Researcher: The target is the phosphocarrier protein HPr from Collinsella: MYSKTTTIVNASGLHARPAAVFAKQAGAYESKVTIRNITKASSALDATSMLSIMMLAAKQGDEVEIAAEGADEEKAVDELVQLLEDGCGE

The starting binder is a nanobody: QVQLQESGGGLVQAGGSLRLSCAASGSIDSGYDIGWYRQAPGKQRELVAHSTGRGFTGYADSVKGRFTISRDNAKNTVYLQMNSLKPEDTAVYYCNAIRIDDSADYSEYWGQGTQVTVSS

In silico complex, binder last:
């Protein structure tokens, strides 16, 4: 298992569009990927699900944790953290 | 193409229970995430429960422990069991199905809503 934390940069948080972008990329890895909202003390949810991501209610400035377990776990976490820091295409 | 129709809403006393149903006209398979939203007068629409095609469920804190989402794929139907209802649960409840495509676009379908009213 490998994990990292990062801060949400999107002005409107992880709303539908960035949630879709993140979930699609999270689904491209072999590893099982989860995300949780540390700031709101959420449980870890399926990072490949748009509704799971939106349930986090992650706002700009919230800290989230991305975790993965599998053959490509370090690549998955590092790339998904970068995607969040880039604003998921926004 | 998916069409969704909710049923099971109504008037209930505080502490009571209701079971909402969401019937889908098209097949909802493991590629669809299913959600229940609600919207109370003067408030924004809120996601209260969801079920992923991979077996995860999630609940808003305001309903956790009282509401349970389930799927019956054989009947192409999703349920929301609502127990220990409070007046604050009064809202129109909407079923939602969402699927992400290859371009990170998504297909999203909504039902027309069913009214739930909880009296004190």

Where do they meet?

Modeller: On a mostly helical face of HPr, with Leu51 and Met55 beside Ser49, Met50 and Ser52, and the positively charged Arg17 and Lys24 opposite the binder's CDR3. Numbering is sequential along each chain. All structures and outcomes here are model predictions, plausible but untested by experiment.

Researcher: Is HPr predicted to be bound less tightly after p.Ser103Lys?

Modeller: No, about equally tightly. Ser103 in CDR3 only grazes the target's Arg17, and lysine finds no lasting partner. The starting design remains the current lead.

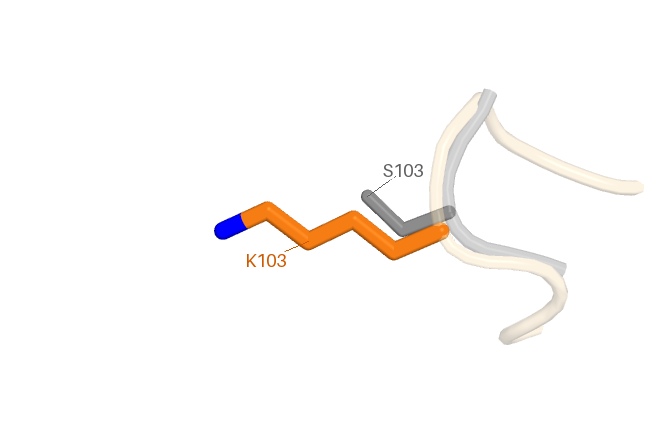
The p.Ser103Lys site, with no target residue near enough to draw; close-ups show old side chains gray, new ones orange and target residues blue. The close-ups each come from a single predicted structure, whose polar contacts are dashed; the discussion ignores those that don't recur across predictions.

Researcher: Is the p.Asp105Gln variant expected to keep, gain or lose binding?

Modeller: Likely to keep it. Neutral glutamine gives up this CDR3 position's salt bridge to HPr's Arg17, so that charge pair seems dispensable. The lead stays.

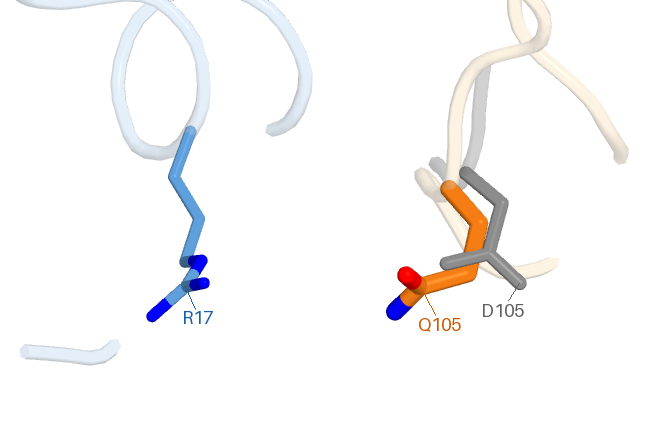
The p.Asp105Gln substitution beside target Arg17.

Researcher: What is your best estimate for p.Asp33Ser?

Modeller: It weakens binding, by this estimate. Asp33 in CDR1 hydrogen-bonds to the target's Ser49 and Met50 backbone and rests against Leu51. With serine, the binder cannot be placed reliably; the shorter, uncharged side chain probably fails to hold that anchor.

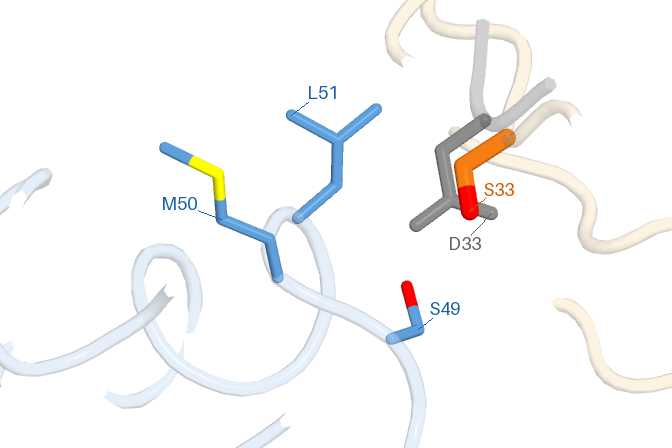
The p.Asp33Ser substitution with target Ser49, Met50 and Leu51.

Researcher: Does p.Gly58Leu/p.Ile100Tyr leave predicted binding unchanged?

Modeller: No, it falls sharply, and no dependable binding arrangement emerges. Gly58 in CDR2 skims HPr's Met55, while Ile100 in CDR3 lies against Lys24 and Met50. Both substitutions add bulk and could crowd the interface, but neither can be singled out.

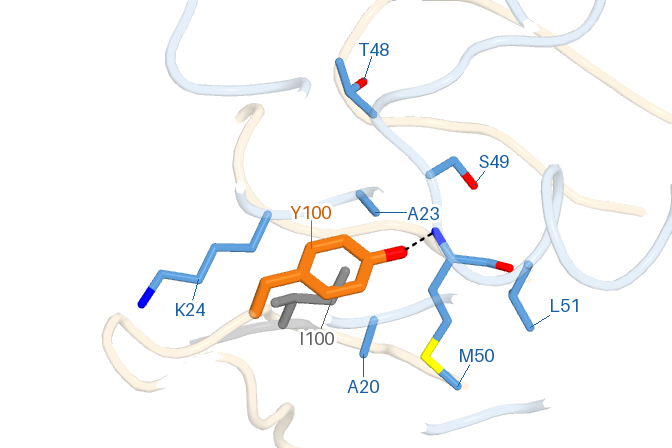
The p.Ile100Tyr substitution near target Ala20, Lys24 and Met50.

Researcher: Does p.His50Met bring stronger predicted binding than the current lead?

Modeller: No, it roughly matches it and is not kept. Methionine at this CDR2 position still covers the target's Leu51, Ser52 and Met55. Histidine's hydrogen bond to Ser52 goes, as does Asp33's to the Met50 backbone, so nonpolar packing may compensate.

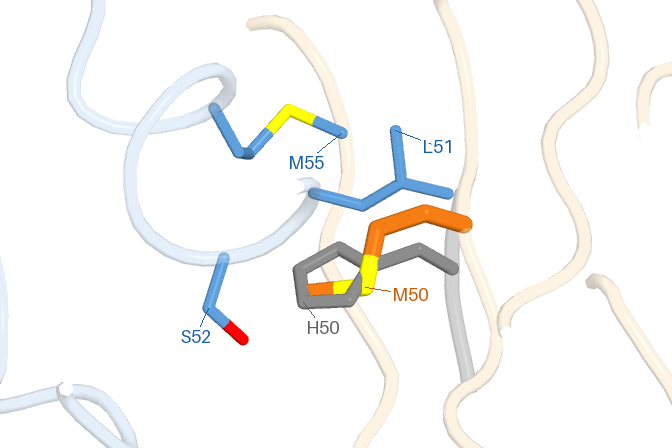
The p.His50Met substitution with target Leu51, Ser52 and Met55.

Researcher: Will the modelled grip be looser after p.His50Tyr/p.Phe56Asn?

Modeller: No, tighter, and this becomes the current lead. Tyr50 spreads a larger ring over the same three target residues, although the hydrogen bonds to Ser52 and from Asp33 to the Met50 backbone lapse. Also in CDR2, Asn56 hydrogen-bonds to HPr's Asp46, where phenylalanine merely leaned; an amide is a more natural partner for a carboxylate. This variant alone cannot divide the credit.

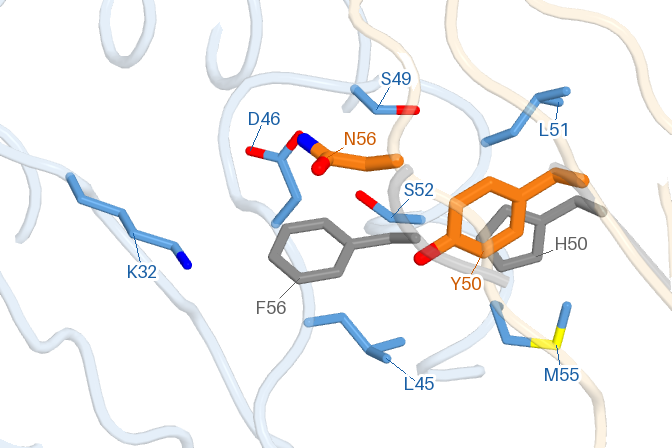
The p.His50Tyr/p.Phe56Asn substitutions near target Asp46, Leu51, Ser52 and Met55.

Researcher: Should p.Tyr50Arg/p.Ile100Leu keep, gain or lose binding?

Modeller: It is likely to lose a great deal, and the binder's placement becomes uncertain. Arginine would bring charge to HPr's greasy Leu51 and Met55, while leucine reshapes the side chain lying on Ala20, Lys24 and Met50. Either could be responsible.

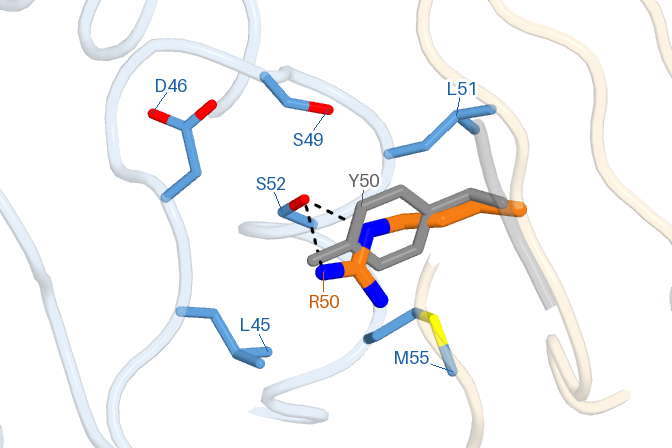
The p.Tyr50Arg substitution near target Leu51, Ser52 and Met55.

Researcher: Would you estimate that p.Asp33Glu strengthens, weakens or preserves binding?

Modeller: Strengthens, by this estimate, so it joins the lead. Asp33 was hydrogen-bonding to the target's Ser49 and touching Leu51. Glutamate keeps that bond, nestles along Ser49, Met50 and Leu51, and hydrogen-bonds to the backbone of the latter two. Its extra methylene probably lets the carboxylate reach backbone NH groups, which suit a negative charge.

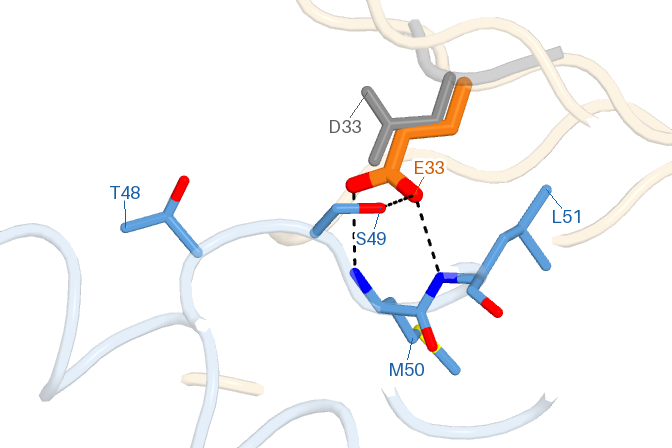
The p.Asp33Glu substitution with target Ser49, Met50 and Leu51.

Researcher: Is modelled binding unchanged by p.Tyr59Phe?

Modeller: Yes, essentially. Either ring at this CDR2 position only brushes HPr's Met55, so the hydroxyl appears to add little. Tyr59 stays.

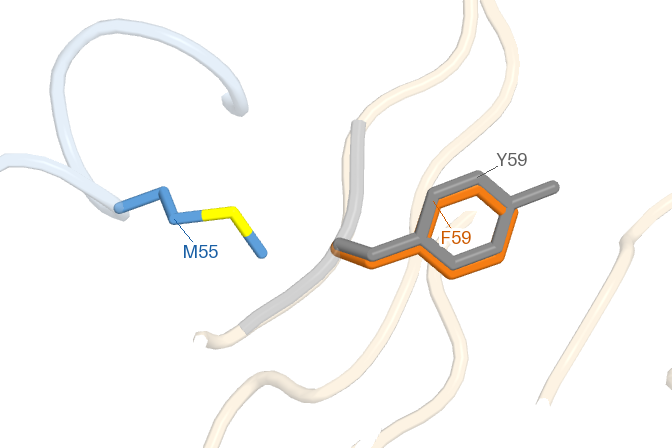
The p.Tyr59Phe substitution beside target Met55.

Researcher: Is p.Glu33Pro/p.Tyr59Ile predicted to outdo the current lead?

Modeller: No, binding weakens greatly, with no trustworthy model of the complex. Proline cannot supply Glu33's hydrogen bonds to the target's Ser49, Met50 and Leu51, and it constrains the loop. That is the likelier cause, given Tyr59's marginal contact, but isoleucine may contribute.

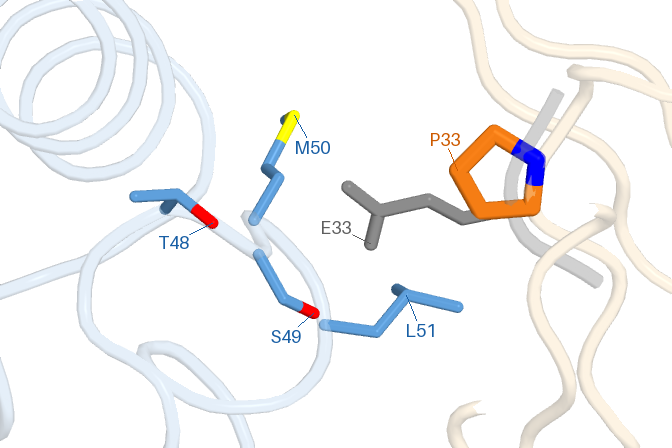
The p.Glu33Pro substitution laid onto the earlier design's pose, near target Ser49, Met50 and Leu51.

Researcher: Is HPr expected to be held less tightly after p.Asp102Glu?

Modeller: No, about as tightly. Both acids form a salt bridge from CDR3 to the target's Lys24, whose flexible side chain can presumably accommodate either length. Asp102 stays.

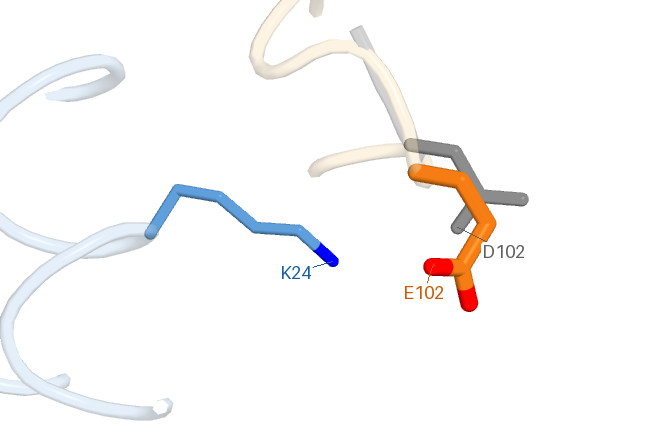
The p.Asp102Glu substitution beside target Lys24.

Researcher: Is p.Asp102Gln/p.Tyr106Val expected to keep, gain or lose binding?

Modeller: Likely to lose binding. Gln102 trades the salt bridge with HPr's Lys24 for a backbone hydrogen bond. Tyr106, also in CDR3, spans the target's Ala16, Arg17 and Met50, whereas valine reaches only Met50. The binder's Ile100 and Ala104 also slip off Lys24. This pairing cannot show which substitution does the damage.

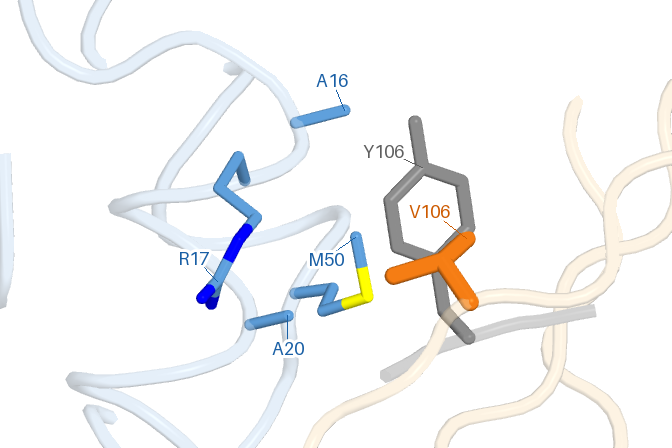
The p.Tyr106Val substitution with target Ala16, Arg17, Ala20 and Met50.

Researcher: How do you estimate p.Ile34Met affects binding?

Modeller: It preserves it, by this estimate, and the lead is unchanged. Both hydrophobic residues at this CDR1 position make only glancing contact with HPr's Leu51.

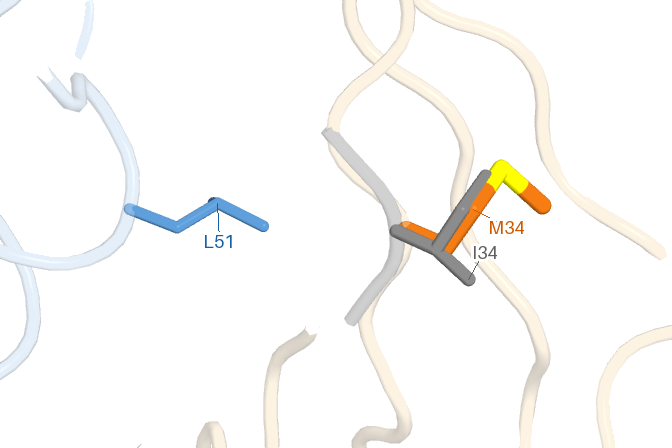
The p.Ile34Met substitution beside target Leu51.

Researcher: Does p.Gly35Tyr leave computed binding where it is?

Modeller: No, it drops steeply, and the binder finds no convincing position. Gly35 in CDR1 hardly meets the target's Leu51, but its lack of a side chain probably leaves room that a tyrosine ring would fill. A residue with little contact can still matter.

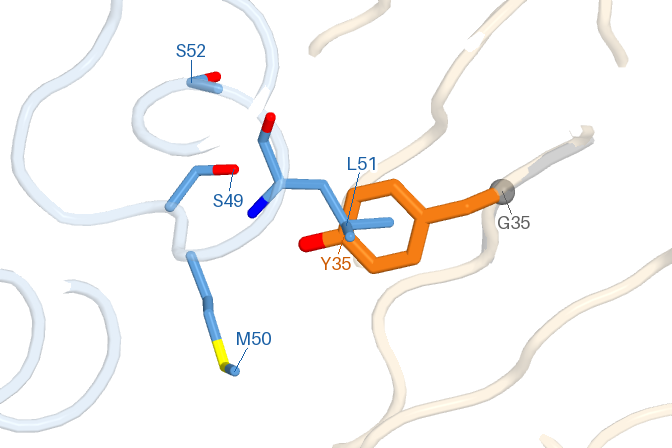
The p.Gly35Tyr substitution laid onto the earlier design's pose, near target Ser49, Met50, Leu51 and Ser52.

Researcher: Does reverting with p.Tyr50His give stronger predicted binding than the current lead?

Modeller: No, binding weakens. In this lead Tyr50 hydrogen-bonds to HPr's Ser52 as well as covering Leu51, Ser52 and Met55. Histidine does the same, so the contacts do not explain the gap. The larger ring may simply fit better, which suggests tyrosine contributed to the earlier gain alongside Asn56.

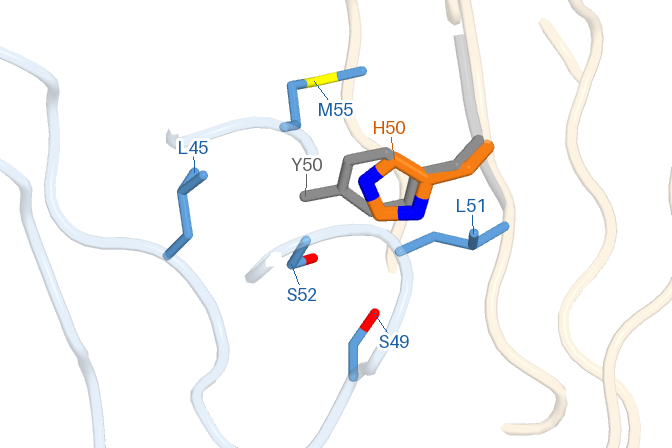
The p.Tyr50His substitution with target Leu51, Ser52 and Met55.

Researcher: Is the target predicted to be bound less tightly after p.Tyr106Val alone?

Modeller: Yes, much less tightly. Valine again abandons HPr's Ala16 and Arg17, and the binder's Ile100 and Ala104 again leave Lys24. The tyrosine ring therefore seems both to cover the target and to position CDR3. This substitution suffices to explain the earlier paired loss, which was actually milder with Gln102 present.

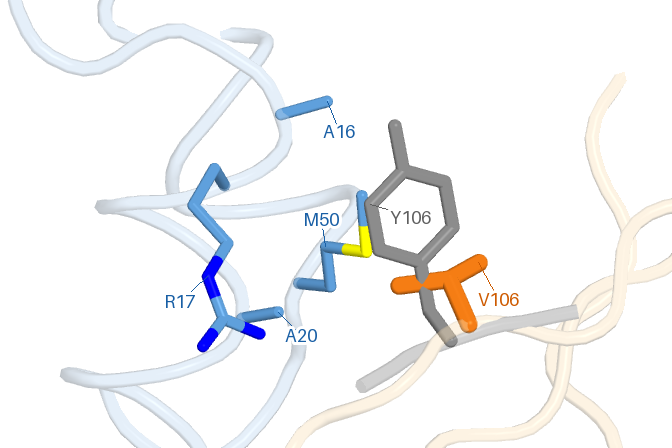
The p.Tyr106Val substitution near target Ala16, Arg17, Ala20 and Met50.

Researcher: Should p.Ile100Ala keep, gain or lose binding?

Modeller: It is likely to gain, and becomes the current lead. Alanine still touches the target's Ala20 and Met50 but no longer Lys24, and the binder's Ala104 loses its packing on Val21 and Lys24. Lost contacts do not account for a gain; perhaps a small side chain lets CDR3 settle with less strain.

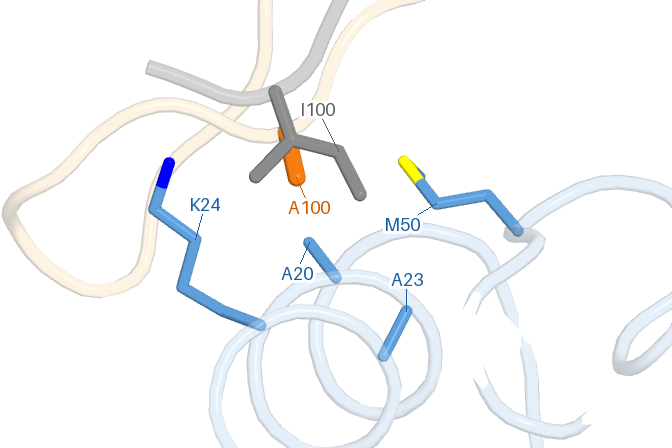
The p.Ile100Ala substitution with target Ala20, Ala23, Lys24 and Met50.

Researcher: Which design comes out best overall?

Modeller: The one carrying p.Asp33Glu/p.His50Tyr/p.Phe56Asn/p.Ile100Ala, with a confidently modelled interface and far better predicted binding than the start: QVQLQESGGGLVQAGGSLRLSCAASGSIDSGYEIGWYRQAPGKQRELVAYSTGRGNTGYADSVKGRFTISRDNAKNTVYLQMNSLKPEDTAVYYCNAIRADDSADYSEYWGQGTQVTVSS

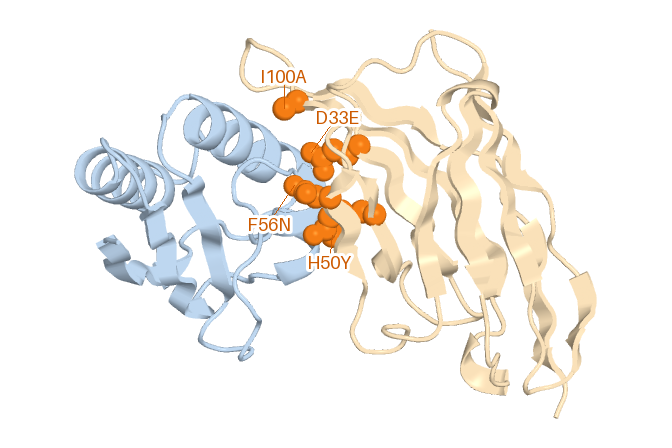
The final complex, with the target pale blue, the binder pale orange and side chains that differ from the start as orange spheres.

Researcher: So what does this target want from a binder?

Modeller: The predictions favor glutamate at binder position 33, reaching HPr's Ser49 and the backbone of Met50 and Leu51. They favor hydrophobic cover for the target's Met50, Leu51 and Met55, supplied by the binder's Tyr50, framework Leu47 and Ile98. CDR3 does best with a small residue at 100 and tyrosine at 106, lying across HPr's Ala16, Arg17 and Met50.

The binder's Asp102 and Asp105 pair with the target's Lys24 and Arg17, but there is latitude: glutamate serves at 102 and glutamine at 105. Asn56 has no steady contact in the final model, so its value is uncertain.

The predictions argue against serine at 33, bulk at 35 and valine at 106. Proline at 33, arginine at 50 and leucine or tyrosine at 100 are also suspect, though each appears only alongside another substitution.